# Variants of a minibinder against a bacterial putative ATP-dependent zinc protease domain-containing protein

The target was a bacterial putative ATP-dependent zinc protease domain-containing protein.

Target sequence: MENLKIIGSDEWCAFETLGIPAIKARVDSGAKTSSIHASNILVFQKNGVDWVRFEVDPIQDDSSILIKCEAKLLRTKFVKSSMGYSEERLMIRTLLKLGDDTFRVRLTLASRDTMNYRMLLGREALNGRYLINPAKHCLLGRFSPDEVLCKYDKTTL

Starting binder sequence: SGRPMTEADKARFRELAGEYARKLSPELRARFQQFVREWQGSPDVRFSTSNALAHALFYAKRNGLSLDELNQFVDVIEKTFAAMRQ

Structure prediction before any mutation:
């Protein structure tokens, strides 16, 4: 039997290649693919390859932090809600850091913030790696608000 | 996580990774080989895709790999560990 790490109902993550050293995700076993709340989304081309430019406000209570991101566009995906809406979602592939683990994930760009979390971790990130304890929080690492801000501080002391 | 890589693990990785790295440009393949030497020479080398990817990210930052080049490293690393686990 695999020795899977146990994670809580939420965890701190990083996307270093997107310039995001800390972002808190809700662990969401009801979702297949992970998602991140993004704004000002613009598709563009570099040498015939589709790319996406977007912005992330990674800290819910600190609107002064805004990260400008670029990634190759993997594809678009249409999702249908139970209410019949079709929503176009852009998808990228990027490196996720979660605790001591680094692995590549697919990440959809969501254009609406409906929760206290800027990010959801879906089953693609969890399968084969983690078991969930829904009664716990941030088992892979806890950071004080000052520690989080320090990670974003461009003048490291 | 992952156990320390033995010398046999390291040699096996280099053999299999060499096969997958043939799709890289000659210049990028040489940089990949440099990355592997640095990673496998480090004291914290593990038999772990996650460990290798963390070192590849560090190598990319130090050596100025583009995101596309890093993704090609990631592809080779992932295929190699998948083959080693079979």
């Amino acid at each position: 039997m695999e020795n899977l790490k146990i994670i809580g109902s939420d965890e701190w993550c990083a996307f270093e290649t997107l310039g995001i050293p800390a972002i808190k995700a809700r662990v969401d076993s009801g979702a297949k693919t992970s998602s991140i709340h993004a704004s000002n989304i613009l598709v563009f081309q570099k040498n015939g390859v589709d790319w996406v430019r977007f912005e992330v406000d990674p800290i819910q209570d600190d609107s002064s932090i805004l990260i400008k991101c670029e990634a190759k566009l993997l594809r678009t995906k249409f999702v249908k809600s139970s209410m019949g809406y079709s929503e176009e979602r852009l998808m990228i592939r990027t490196l996720l850091k979660l605790g001591d683990d680094t692995f590549r994930v697919r990440l959809t760009l969501a254009s609406r913030d409906t929760m206290n979390y800027r990010m959801l971790l879906g089953r693609e990130a969890l399968n084969g790696r983690y078991l969930i304890n829904p009664a716990k929080h941030c088992l892979l690492g806890r950071f004080s608000p000052d520690e989080v801000l320090c990670k974003y501080d461009k003048t490291t002391l | 996580s992952g156990r320390p890589m033995t010398e046999a693990d390291k040699a096996r990785f280099r053999e299999l990774a060499g096969e997958y790295a043939r799709k890289l440009s000659p210049e990028l393949r040489a940089r990949f080989q440099q990355f592997v030497r640095e990673w496998q020479g480090s004291p914290d080398v593990r038999f772990s895709t996650s460990n290798a990817l963390a070192h590849a990210l560090f190598y990319a930052k130090r050596n100025g790999l583009s995101l596309d080049e890093l993704n090609q490293f990631v592809d080779v690393i992932e295929k190699t560990f998948a083959a080693m686990r079979q």

All structures and effects on binding were computed rather than measured, and are best read as plausible estimates.

## Round 1

Phenylalanine in place of Leu67 and valine in place of Asp68, both in binder helix 4, lowered predicted affinity. The leucine had rested against target Thr17 and Trp51, and the aspartate had formed a salt bridge with target Lys72. The variant could not be placed reliably, and the effects of added bulk and lost charge remained inseparable.

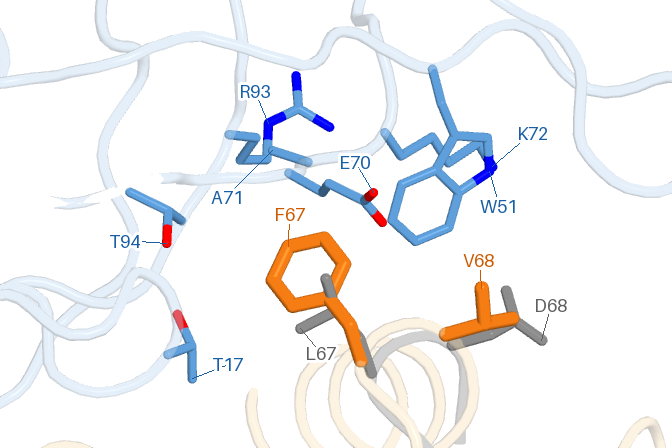
Phenylalanine and valine in place of Leu67 and Asp68 near target Thr17, Trp51 and Lys72, with old side chains gray, new ones orange and target residues blue. Throughout, dashed lines are the polar contacts of just the one model drawn; some don't hold up in repeat predictions, and the text doesn't count them.

## Round 2

Aspartate in place of Glu78, in helix 4, was computed to be unfavorable. The glutamate had paired with target Arg104. Aspartate kept the charge but may have been too short to reach, although no dependable complex emerged to show this.

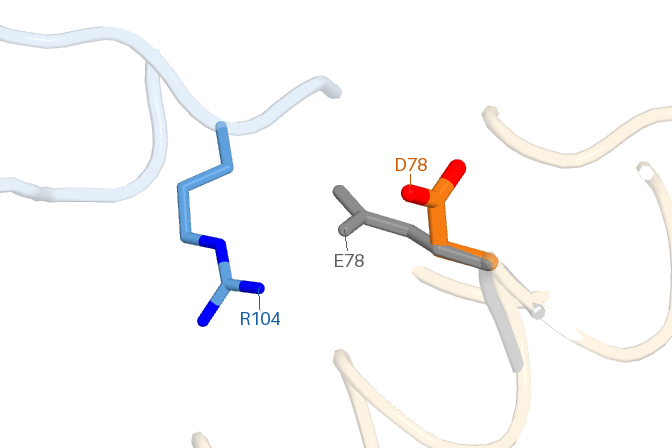
Aspartate in place of Glu78, overlaid on the earlier pose beside target Arg104.

## Round 3

With arginine in place of Leu57 in helix 3 and glutamine in place of Leu67, predicted affinity fell sharply. Leu57 had lain against target Glu16, and Leu67 against target Thr17 and Trp51. Both nonpolar side chains became polar at once, and the binding mode grew uncertain.

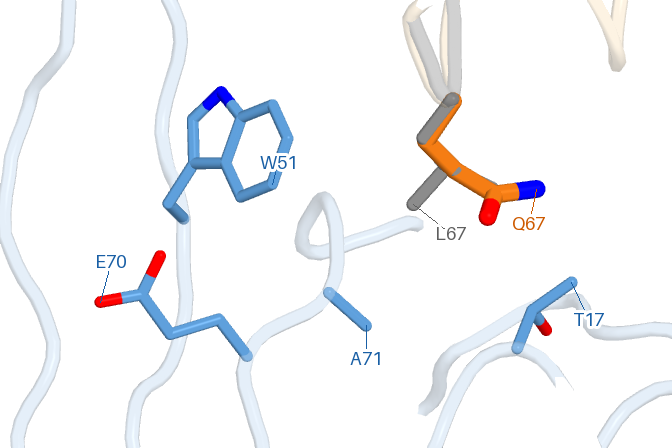
Glutamine in place of Leu67, overlaid on the earlier pose near target Thr17, Trp51 and Glu70.

## Round 4

Aspartate in place of Leu57 gave a poorer predicted binder. No clear placement was found, but an acid where leucine had touched target Glu16 would plausibly be repelled.

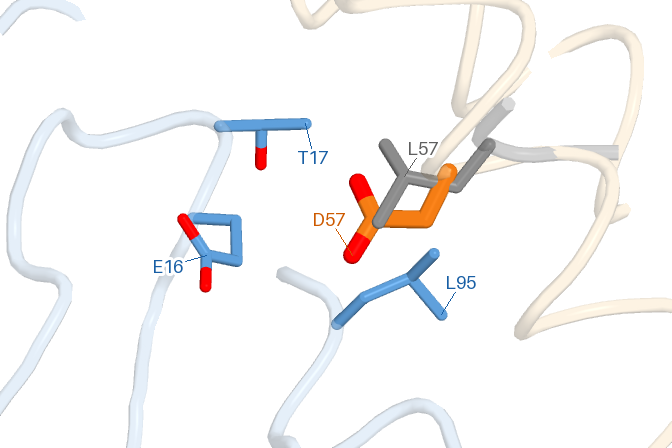
Aspartate in place of Leu57, with target Glu16, Thr17 and Leu95.

## Round 5

Tyrosine in place of Leu57 left predicted affinity about level, and the starting design remained the current lead. The binder adopted a different pose, in which the tyrosine hydrogen-bonded to target Asp50 and packed against it and target Leu73, Arg75 and Leu90. The tie therefore said little about how a ring would fit beside target Glu16.

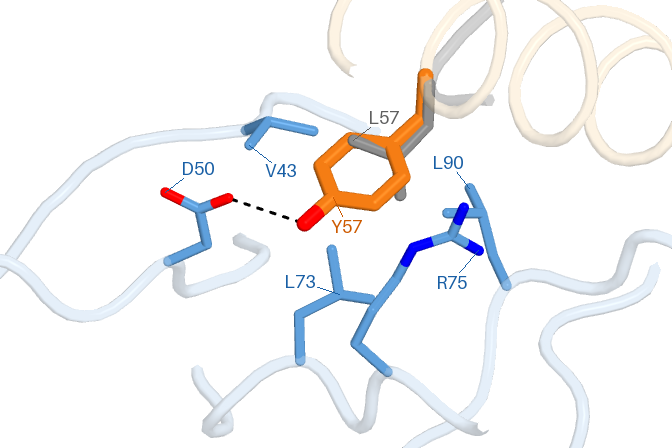
Tyrosine in place of Leu57 near target Asp50, Leu73, Arg75 and Leu90, with the old binder overlaid on the new pose.

## Round 6

Glutamine in place of Asn71, in helix 4, raised predicted affinity greatly, and this variant became the current lead. Asparagine had only grazed target Arg104, whereas the longer amide brushed target Lys72, Arg93 and Arg104. Extra reach toward this basic patch may have helped, but such light contacts did not explain so large a gain.

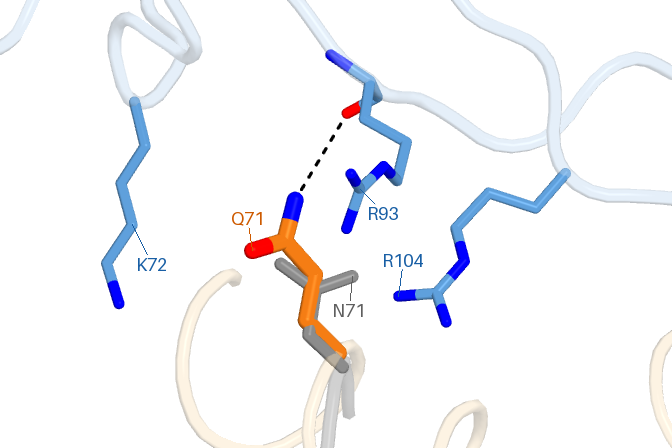
Glutamine in place of Asn71, with target Lys72, Arg93 and Arg104.

## Round 7

Aspartate in place of Ser50 and valine in place of Lys61, both in helix 3, came out far behind in the prediction. Ser50 had hydrogen-bonded to the backbone of target Thr102, while Lys61 had lacked a consistent partner. Losing the serine hydroxyl was a plausible cause, but neither mutation was tested alone, and the complex was uncertain.

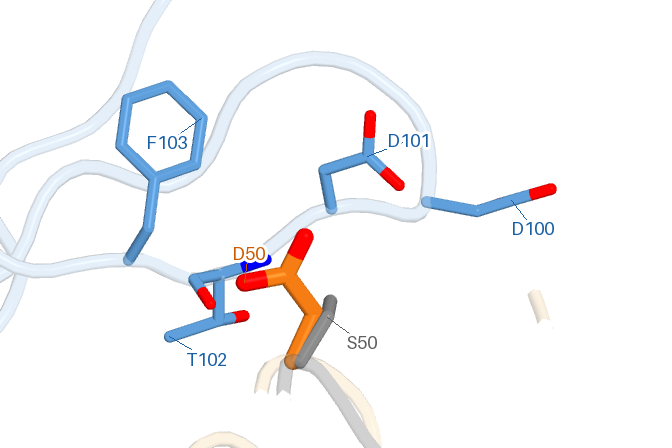
Aspartate in place of Ser50, overlaid on the earlier pose near target Asp100, Asp101 and Thr102.

## Round 8

Serine in place of Leu67 with phenylalanine in place of Leu70, in helix 4, was predicted to impair binding severely. The ring packed against target Thr17 and Leu95, which Leu70 had only skimmed, but the small serine kept none of Leu67's contacts. Binder Asp68 and Val74 also stopped packing against target Lys72 and Leu95, respectively. The new contacts apparently could not offset these losses.

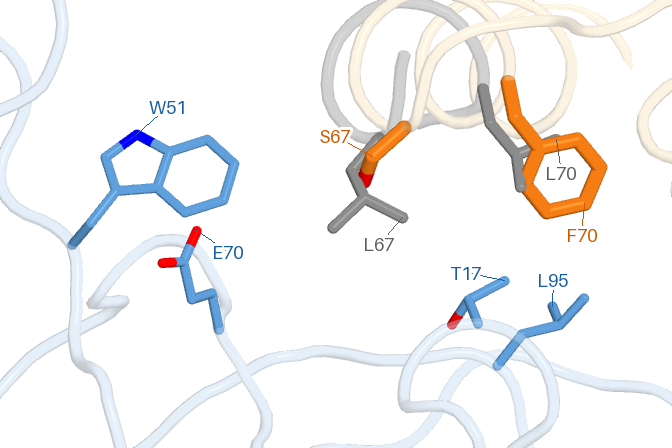
Serine and phenylalanine in place of Leu67 and Leu70, with target Thr17, Trp51 and Leu95.

## Round 9

Predicted affinity fell with methionine in place of Leu53, in helix 3. Both side chains lay against target Thr102, but binder Asp68 lost its packing against target Lys72. The more flexible methionine may have seated the binder less firmly.

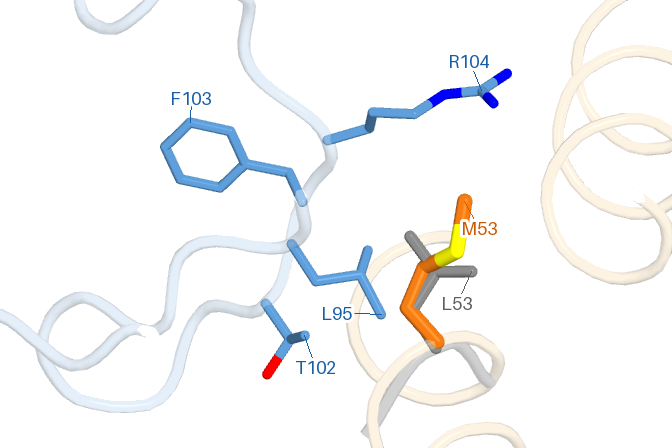
Methionine in place of Leu53, with target Leu95, Thr102 and Phe103.

## Round 10

Glutamine in place of Leu67, this time alone, was predicted to improve binding and joined Gln71 in the current lead. It gave up target Thr17 but still packed against target Trp51 and added a hydrogen bond to the backbone of target Glu70. Binder Leu53 gained contact with target Phe103, while binder Asp68 lost packing against target Lys72.

Glutamine seemed to suit this site by combining enough length to pack with a polar tip. That cast suspicion on arginine in round 3, although that variant had also lacked Gln71.

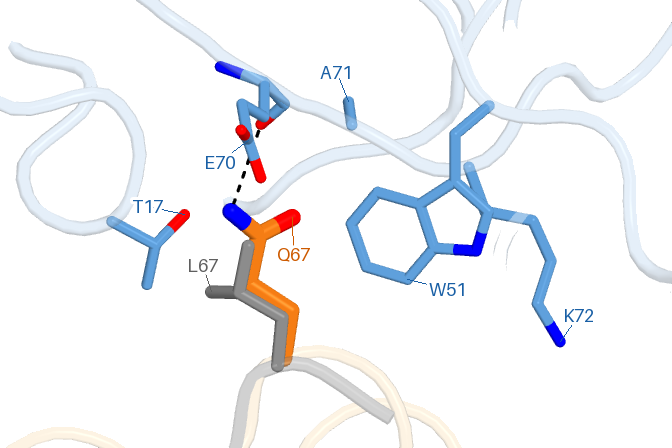
Glutamine in place of Leu67, with target Thr17, Trp51 and Glu70.

## Round 11

Proline in place of Ser50 and tyrosine in place of Leu53 made a much poorer predicted binder. Proline could not donate serine's hydrogen bond to target Thr102, and tyrosine may have crowded target Thr102 and Phe103, where leucine had fitted. Without a trustworthy pose, either explanation remained possible.

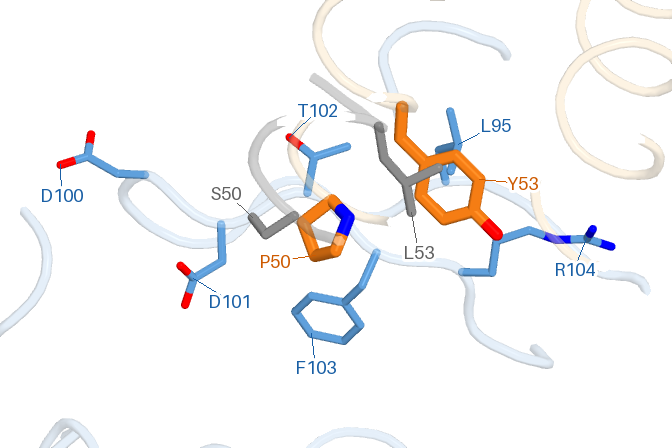
Proline and tyrosine in place of Ser50 and Leu53, with target Thr102 and Phe103.

## Round 12

Arginine in place of Leu53 was computed to be strongly unfavorable. The binder no longer settled convincingly on the target. Leucine's niche against target Thr102 and Phe103 presumably could not accommodate a long, charged side chain.

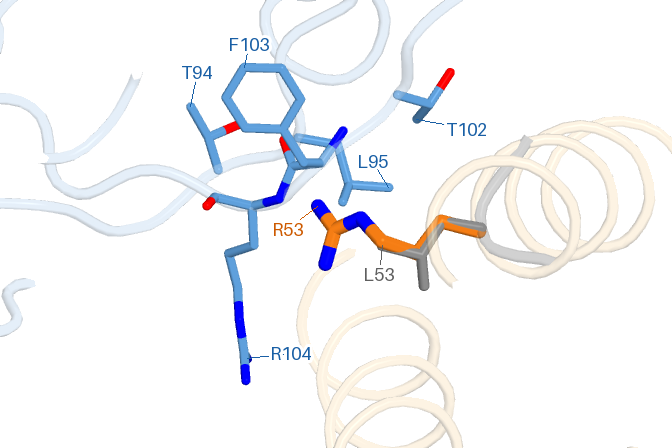
Arginine in place of Leu53, overlaid on the earlier pose near target Thr102, Phe103 and Arg104.

## Round 13

Phenylalanine in place of Val74, in helix 4, came out behind in the prediction. Like valine, it contacted target Leu95 and Arg104, but binder Leu53 traded target Phe103 for Leu95, and binder Leu70 lost its hold on that same leucine. The larger ring probably disturbed its neighbors' packing.

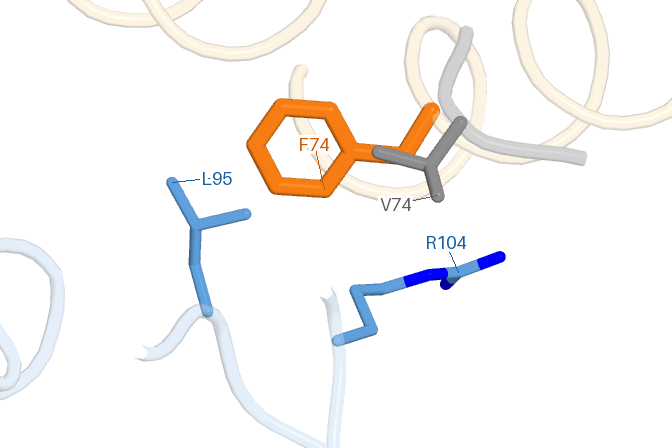
Phenylalanine in place of Val74, with target Leu95 and Arg104.

## Round 14

Isoleucine in place of Leu53 and glutamate in place of Asp68 reduced predicted affinity. Isoleucine kept target Thr102 but exchanged Phe103 for Leu95, while glutamate leaned on target Trp51 instead of pairing with Lys72. Both mutations preserved chemical character yet changed partners, and either could have caused the decline.

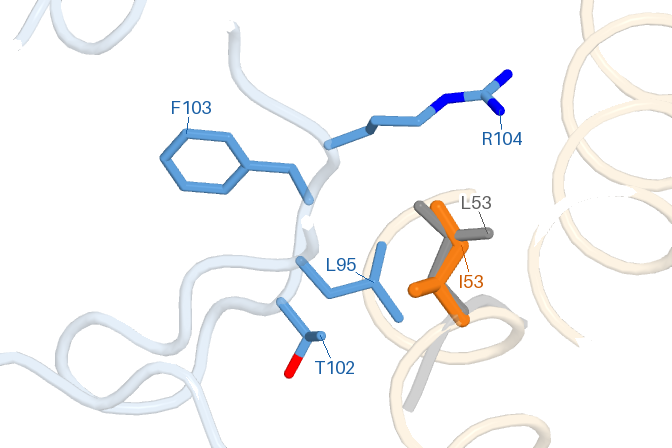
Isoleucine in place of Leu53, with target Leu95, Thr102 and Phe103.

## Round 15

Asparagine in place of Ala54, in helix 3, made no appreciable difference to predicted binding and was not retained. Alanine had scarcely reached target Thr102, whereas asparagine hydrogen-bonded to target Lys97. That bond may only have repaid the cost of displacing water from the two polar groups.

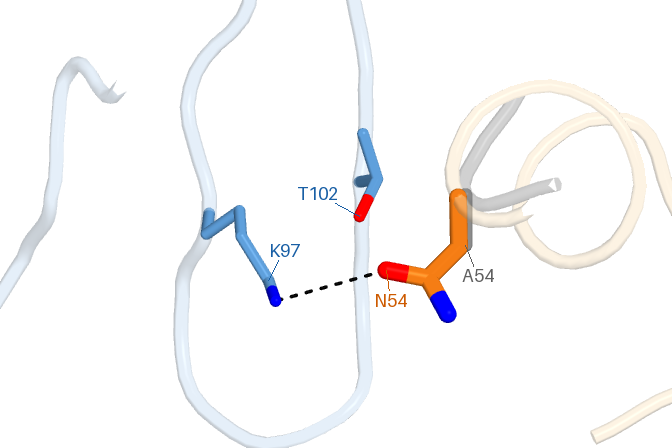
Asparagine in place of Ala54, with target Lys97 and Thr102.

## Round 16

With aspartate in place of both Phe58 in helix 3 and Gln71, predicted affinity rose, and both mutations were kept. Gln71 had by then formed a hydrogen bond to target Arg104, whereas Asp71 made salt bridges with target Arg93 and Arg104. Binder position 58 had no stable target contact before or after, and binder Leu53 lost its contact with target Phe103. Charge pairing at position 71 was the likelier source of the gain, but no variant isolated it.

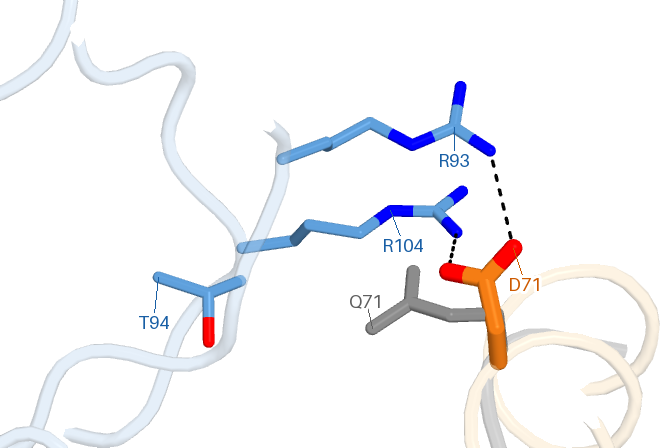
Aspartate in place of Gln71, with target Arg93 and Arg104.

## The final design and what the predictions favored

The best design came from round 16 and was a far better predicted binder than the start. It carried aspartate in place of Phe58, glutamine in place of Leu67 and aspartate in place of Asn71, and its interface was modelled with confidence.

Final binder sequence: SGRPMTEADKARFRELAGEYARKLSPELRARFQQFVREWQGSPDVRFSTSNALAHALDYAKRNGLSQDELDQFVDVIEKTFAAMRQ

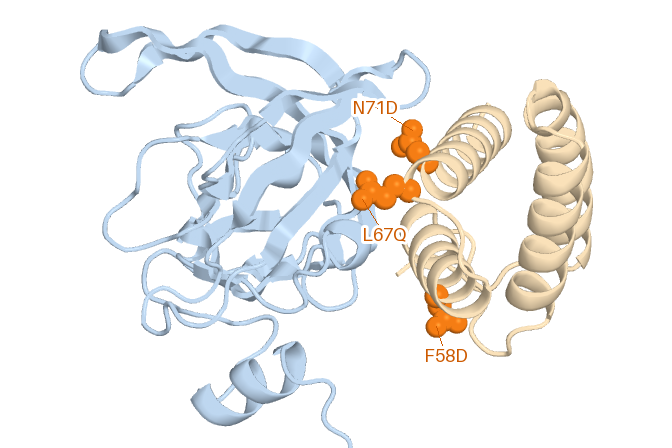
The final complex, with the target pale blue, the binder pale orange and side chains that differ from the start as orange spheres.

The predictions favored an acidic face on binder helix 4 opposite the target's basic residues: Asp68 against target Lys72, Asp71 against target Arg93 and Arg104, and Asp75 and Glu78 against that same Arg104. Alongside them, binder Gln67 combined packing on target Trp51 with a backbone hydrogen bond to target Glu70. On helix 3, Ser50 bonded to the backbone of target Thr102, and Lys61 paired with target Glu16.

The remaining contacts favored moderately sized aliphatic side chains, with binder Leu53 against target Thr102 and binder Leu57, Leu70 and Val74 around target Leu95. The predictions argued against shortening binder Glu78, placing an acid at position 57, putting a phenyl ring at 74 or exchanging Leu53 for methionine or arginine. Replacing binder Ser50 or Asp68 also looked unfavorable, though that evidence came only from paired mutations.